The target is an acyl-CoA thioesterase from an Actinomycetota bacterium.

Target sequence: MVVVPVYRRFSDLDPLGHVNNVVYHDYLQEARVVQMNDIGSIVNAEFAQIVVKQEIHHIKPLSYSREPIMIEVSLTSLTRATYTLAYRVFDETGELVAEATSQLAVVDPSSGRPIRIPEVIAERLKGPA

Starting minibinder sequence: GPPPPSSKEYYVSPESFRAQLVAFREANGLEHLIPRITMKRAEKMAAYFNNGGDEDEDFDDDQ

The predicted pose of the binder on its target:
């Protein structure tokens, strides 16, 4: 499990002062980028990652704050060429505002074909508990 | 009490599959890779992943 701070922008808000639901996809992406940067020296241009499925369960509206939200990211399944991440999104007071999952496919950037996830990447995705 | 939960489920379309791959190539200086990703290839790959083709089976791609 990795915990990633993500900062809201004022432009993320809808006219009611809540973070627009579509923006949550950007927050999840930011959390994945931070997670993957820790293995950036072994993740290179040979391994593209495509979001093939994503589900977001909105629990509580999220308002603007200069304090970051906290996103817990954990691996829930791993196949030969796909993996699934689970997310728990907490506001600045520590309250759960959303839960989500993403399934990602690892593909050859030249052909789009699935490729076997390298063991070193698989171990990094499992991470410390 | 809190408002009822809501959720939204997203499955990759062929257009999104291709767009994500093109964006990856651009971000990594790979925009000149050959062969180019066609929409026919993207349709095949989106269908493959949406039907769980990689779960417990080896991928066999001869195309």
């Amino acid at each position: 499990m990795v915990v990633v701070p993500v900062y809201r922008r004022f432009s993320d808000l809808d006219p009611l002062g809540h973070v627009n639901n579509v923006v949550y996809h950007d927050y999840l992406q930011e959390a994945r980028v931070v997670q993957m940067n820790d293995i950036g020296s072994i993740v290179n241009a040979e391994f593209a990652q495509i979001v093939v499925k994503q589900e977001i369960h909105h629990i509580k509206p999220l308002s603007y704050s200069r304090e970051p939200i906290m996103i817990e990211v954990s691996l829930t399944s791993l196949t030969r060429a796909t993996y699934t991440l689970a997310y728990r999104v907490f506001d600045e007071t520590g309250e759960l505002v959303a839960e989500a999952t993403s399934q990602l496919a690892v593909v050859d950037p030249s052909s789009g074909r699935p490729i076997r996830i390298p063991e070193v990447i698989a171990e990094r995705l499992k991470g410390p508990a | 009490g809190p408002p009822p939960p809501s959720s939204k489920e997203y499955y990759v379309s062929p257009e999104s599959f291709r767009a994500q791959l093109v964006a990856f190539r651009e971000a990594n200086g790979l925009e000149h890779l050959i062969p180019r990703i066609t929409m026919k290839r993207a349709e095949k790959m989106a269908a493959y992943f949406n039907n769980g083709g990689d779960e417990d089976e080896d991928f066999d791609d001869d195309q």

All structures and binding changes here are computed, not measured, and reflect how a prediction model scores each variant's interface.

## Round 1: positions 3 and 20

Swapping the binder's P to K at position 3 and Q to L at position 20 is predicted to weaken binding greatly, so the starting design remains the reference, the best design so far. P3 has no lasting contact, whereas Q20 lies against target I50 and V51 and hydrogen-bonds to the V51 backbone. The variant cannot be placed reliably. Leucine's inability to form that bond is a plausible cause, although neither swap is tested alone.

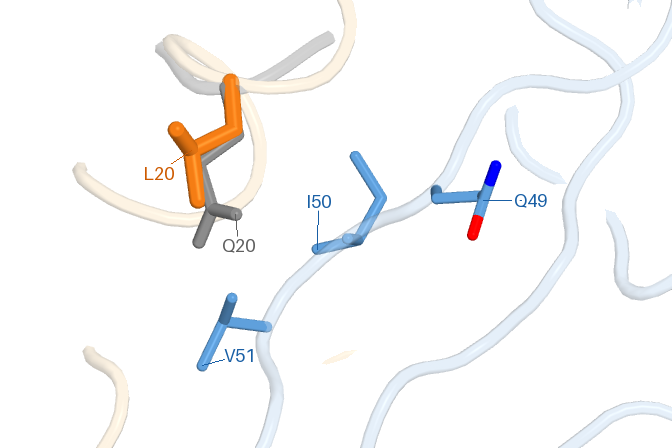
Q to L at position 20, overlaid on the earlier pose near target I50 and V51, with the old side chain gray, the new orange and the target blue. In every panel, a dashed line is a polar contact in that particular model; the text counts only contacts that most of the models share.

## Round 2: positions 8 and 61

K to Q at position 8 with D to L at position 61 is superior by the score and becomes the reference. Q8 keeps the backbone hydrogen bond to target I56 and adds bonds to H25, H58 and the N21 backbone. L61 gives up a salt bridge with target R113. The glutamine amide, which both donates and accepts hydrogen bonds, probably outweighs that loss.

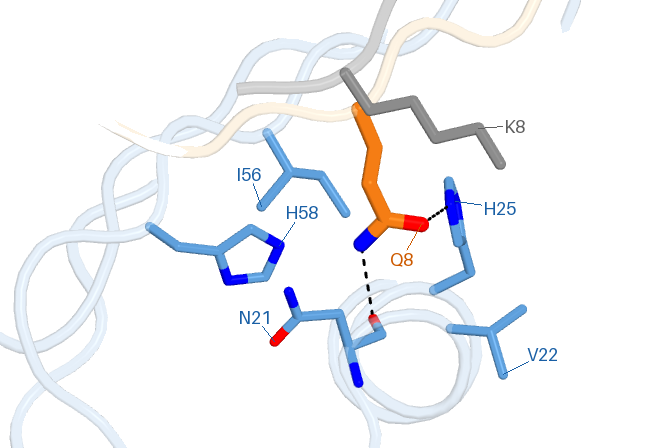
K to Q at position 8, beside target N21, H25, I56 and H58.

## Round 3: positions 28 and 30

Changing N to A at position 28 and L to K at position 30 leaves predicted binding about the same, and the reference stands. Position 28 loses a glancing contact with target N44 and A45, and position 30 loosens against A45, suggesting that this edge contributes little.

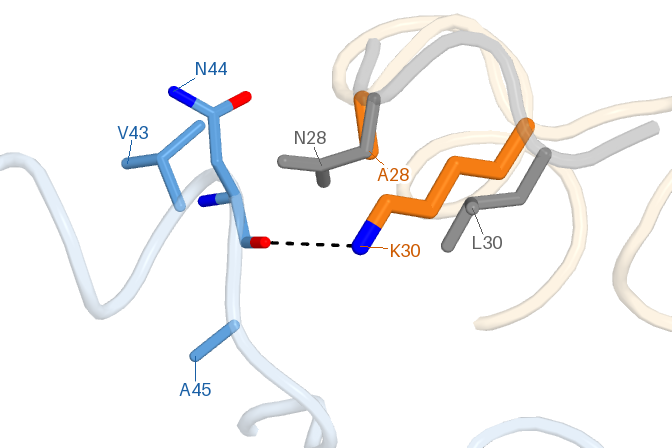
N to A at position 28 and L to K at position 30, near target N44 and A45.

## Round 4: positions 17 and 56

F to S at position 17 with D to Q at position 56 is far inferior by the score and is discarded. In the reference, F17 covers target I50 and G112, and D56 forms a salt bridge with target R80. Serine removes nonpolar bulk and glutamine removes the charge. Either could matter, since the variant's placement is uncertain.

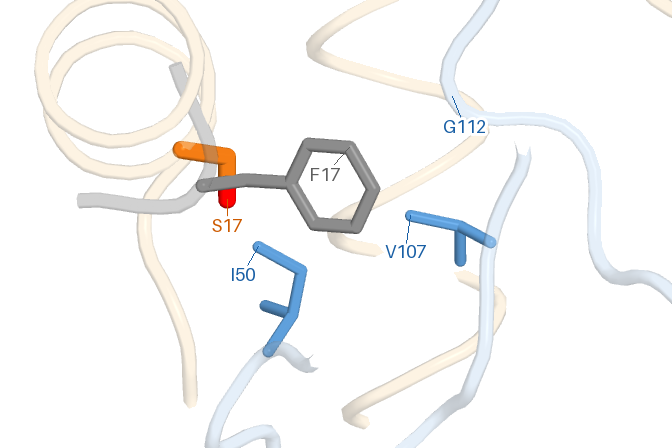
F to S at position 17, overlaid on the earlier pose near target I50, V107 and G112.

## Round 5: positions 21 and 49

Swapping L to I at position 21 and F to E at position 49 is predicted to weaken binding sharply, so neither is kept. L21 rests on target I50, while F49 sits among target V52, T82, A105, V107 and P114. No dependable complex emerges. Burying a carboxylate in that largely nonpolar pocket seems costlier than reshaping a leucine.

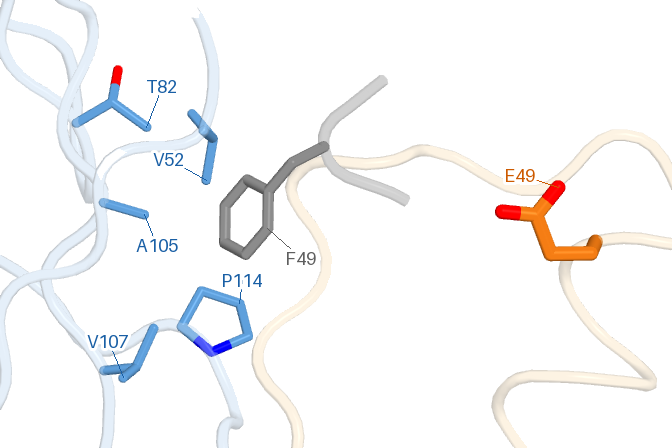
F to E at position 49, overlaid on the earlier pose among target V52, T82, A105, V107 and P114.

## Round 6: positions 6 and 12

S to A at position 6 and V to I at position 12 score about level with the reference, which is retained. Their backbone hydrogen bonds, to target H58 and V52 respectively, persist. Such bonds need no particular side chain, which may explain the tolerance.

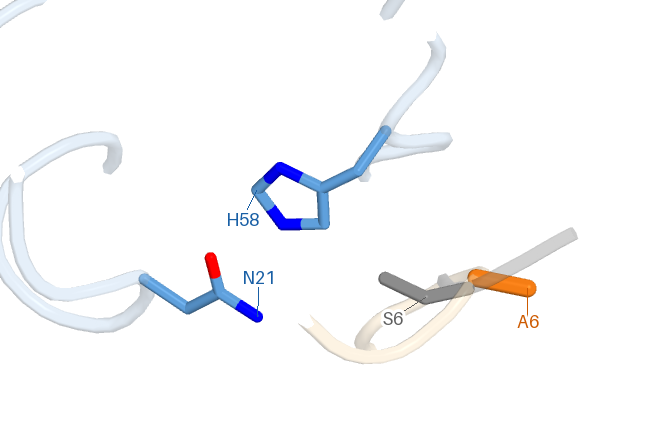
S to A at position 6, near target N21 and H58.

## Round 7: positions 17, 24 and 60

Together, F to Q at position 17, F to L at position 24 and D to N at position 60 are much inferior by the score and are dropped. The reference's F24 spans target A45, F47, A48 and P109, and its D60 pairs with target R113. The swaps put a polar group by target I50, shrink a broad nonpolar contact and neutralize a salt bridge. Without a trustworthy pose or single swaps, their effects cannot be separated.

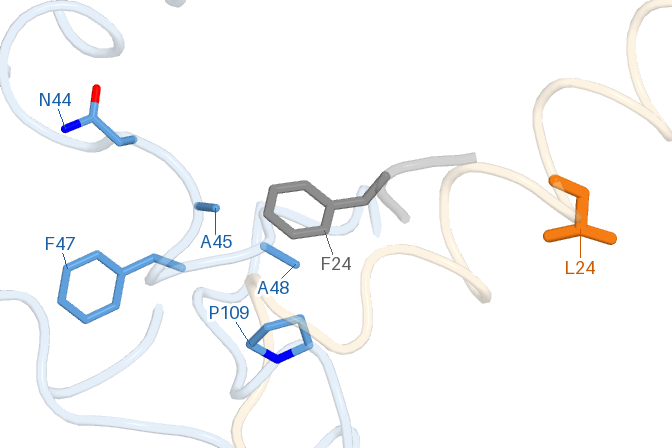
F to L at position 24, overlaid on the earlier pose near target A45, F47, A48 and P109.

## Round 8: positions 10 and 54

Y to D at position 10 with D to I at position 54 is predicted to weaken binding, and the reference holds. D10 keeps the backbone bond to target Q54 but loses tyrosine's packing along V51 to Q54. Nearby, binder Q8 lets go of target N21 and H25. Binder I54 trades a hydrogen bond to target T79 for wider packing. Neither this nor new polar contacts with target K53 appears to compensate.

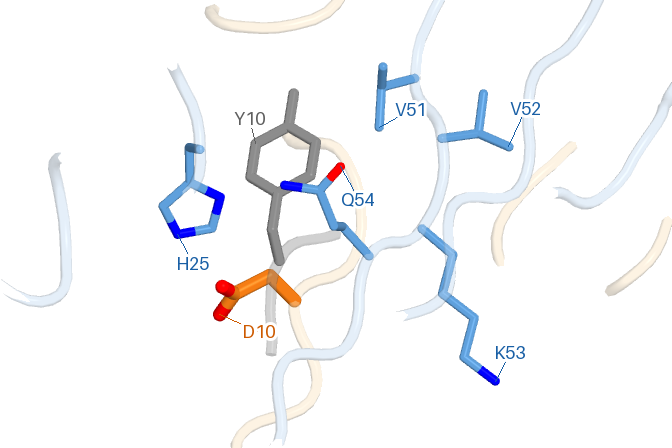
Y to D at position 10, beside target H25 and V51 to Q54.

## Round 9: positions 17 and 57

F to M at position 17 and E to D at position 57 make little difference to the score and are not adopted. Methionine still reaches target I50, though not G112, so a flexible nonpolar chain seems an adequate substitute for the ring. Either acid at position 57 only grazes target R80.

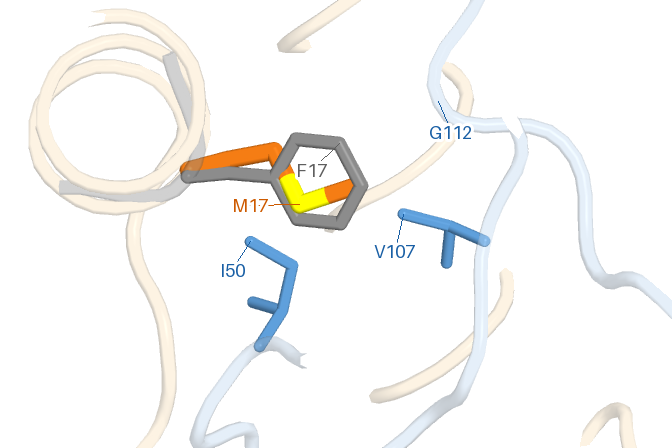
F to M at position 17, near target I50, V107 and G112.

## Round 10: positions 6, 7 and 25

Swapping S to P at position 6, S to V at position 7 and R to L at position 25 is predicted to strengthen binding, giving a new reference. P6 keeps the backbone bond to target H58 and now also leans against that residue, while V7 stays on target H57. L25 meets target P109, where arginine made no stable contact. Added nonpolar packing probably helps, but no single swap can be credited.

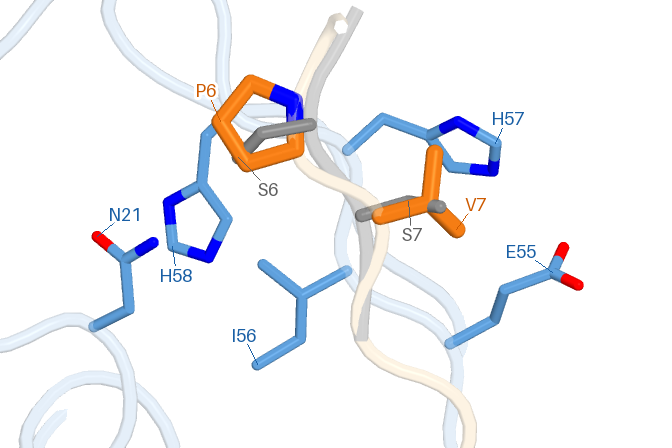
S to P at position 6 and S to V at position 7, beside target H57 and H58.

## Round 11: positions 8, 41 and 49

Q to G at position 8, R to W at position 41 and F to W at position 49 are far inferior by the score, leaving the reference unchanged. Glycine retains the backbone bond to target I56 but forfeits the network with N21, H25 and H58. W41 adds packing against target R113, while W49 stays in its pocket without contacting target V107. The lost network is a likely cost, and tryptophan may also fit the pocket poorly.

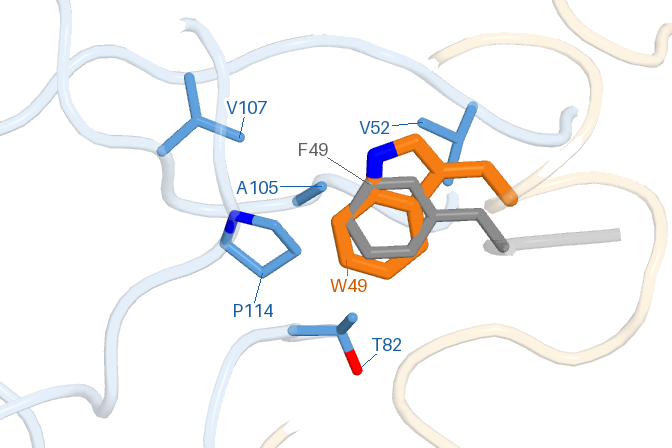
F to W at position 49, among target V52, T82, A105, V107 and P114.

## Round 12: positions 37 and 59

With I to Q at position 37 and F to Y at position 59, predicted binding weakens greatly, and the variant is set aside. I37 ordinarily touches target S111, and F59 lies by target P114. Both swaps add polarity to packing residues, but the modelled complex is too uncertain to show which is responsible.

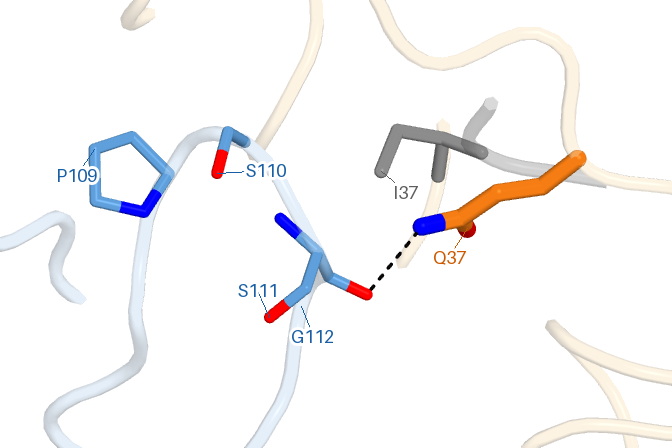
I to Q at position 37, near target P109 to G112.

## Round 13: positions 9 and 17

E to K at position 9 with F to Y at position 17 is superior by the score, and both enter the reference. K9 remains against target E55 without the former like-charge pairing. Y17 still covers target I50 and gains a hydrogen bond to the G112 backbone. Relief of repulsion and the new bond could each contribute.

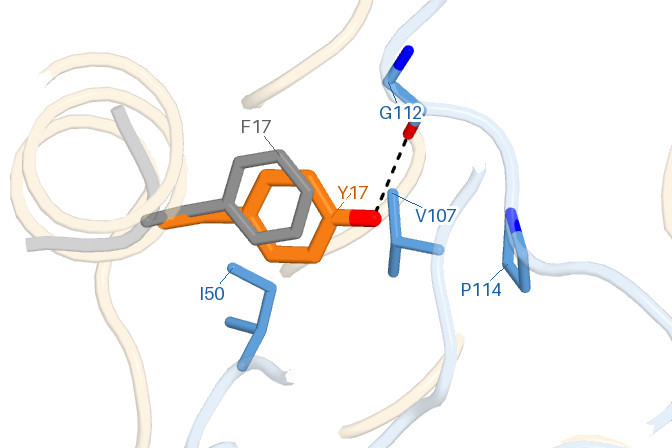
F to Y at position 17, beside target I50, V107 and G112.

## Round 14: positions 7 and 17

Changing V to G at position 7 and Y to F at position 17 is predicted to weaken binding, so V7 and Y17 stay. Phenylalanine loses the bond to target G112, glycine loses the packing on target H57, and binder P6 loses its backbone bond to target H58. Glycine's flexibility may fray the strand, so tyrosine's own contribution remains unresolved.

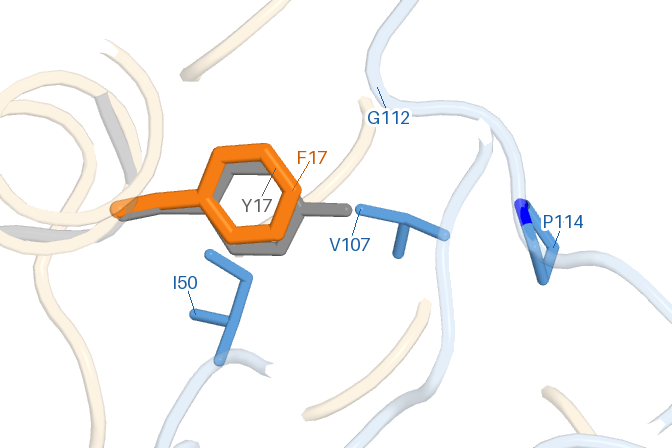
Y to F at position 17, beside target I50, V107 and G112.

## Round 15: positions 57 and 59

E to D at position 57 with F to Y at position 59 is roughly neutral by the score, and the reference is kept. D57 loses a backbone hydrogen bond to target R80, while Y59 preserves the ring's contacts with target R80, A81 and P114. This tolerance points to position 37 as the likelier problem in round 12, although the backgrounds differ.

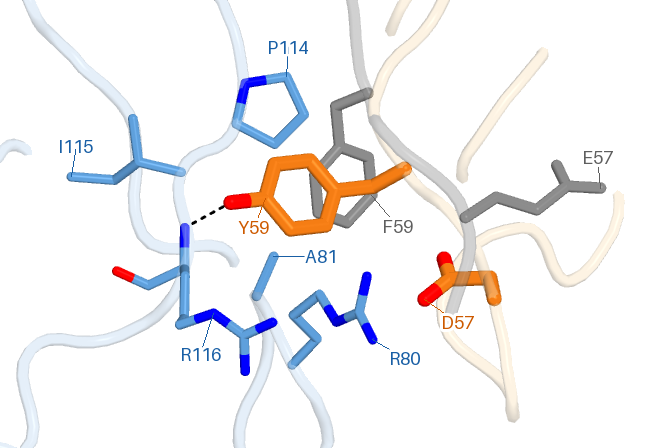
E to D at position 57 and F to Y at position 59, near target R80, A81 and P114.

## Round 16: positions 9 and 36

K to R at position 9 and R to K at position 36 leave predicted binding essentially unchanged and are not carried forward. R9 forms a salt bridge with target E55, while position 36 still only brushes target S110 and S111. Avoiding repulsion at E55 may matter more than forming an ion pair.

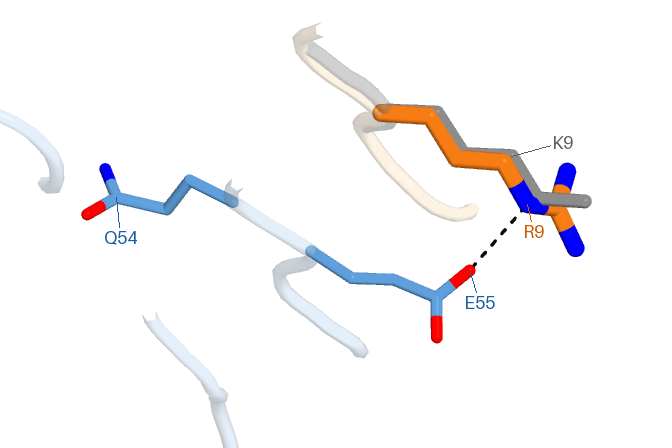
K to R at position 9, beside target Q54 and E55.

## Round 17: positions 49, 55 and 62

F to V at position 49, E to D at position 55 and D to E at position 62 are inferior by the score and are rejected. V49 reaches only target V52, abandoning T82, A105 and P114. The two acidic positions lose merely marginal contacts, so an underfilled pocket is the likeliest explanation.

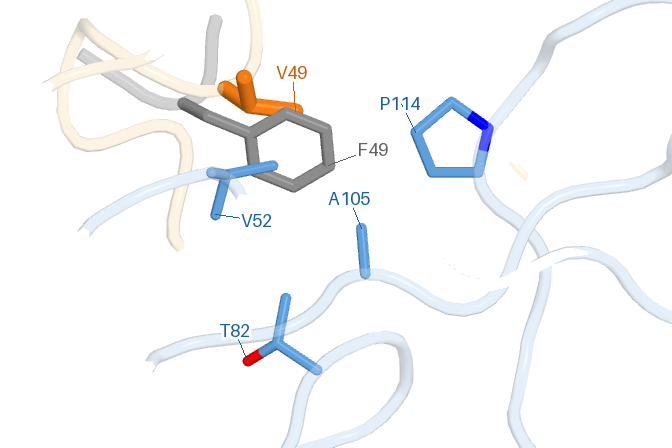
F to V at position 49, among target V52, T82, A105 and P114.

## The final design and the target's preferences

The best design is the reference from round 13, which combines the swaps of rounds 2, 10 and 13 and is predicted to bind far more strongly than the start.

Final sequence: GPPPPPVQKYYVSPESYRAQLVAFLEANGLEHLIPRITMKRAEKMAAYFNNGGDEDEDFDLDQ

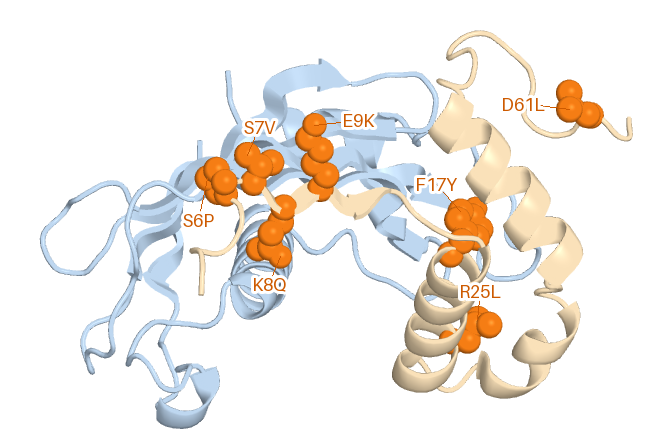
The final complex, with the target pale blue, the binder pale orange and side chains that differ from the start as orange spheres.

The predictions favor a binder strand, spanning roughly positions 6 to 12, whose backbone pairs with target V52, Q54, I56 and H58. Along it they prefer a hydrogen-bonding glutamine at 8, a basic residue at 9 opposite target E55, and a broad aromatic at 10. Proline at 6 and valine at 7 suit its end.

Beside the strand, they favor mostly nonpolar packing: phenylalanine at 49 in the pocket between target V52 and P114, a large side chain such as tyrosine at 17 over target I50, and binder F24, L25 and I37 along target P109 to S111. Binder Q20 adds a hydrogen bond to the target backbone, and position 59 accepts phenylalanine or tyrosine.

Because the swaps come in groups, the cautions are inferences. The predictions disfavor glycine at 7 or 8, acids at 9 or 10, serine or glutamine at 17, leucine at 20, glutamine at 37, and a charged, small or possibly oversized residue at 49.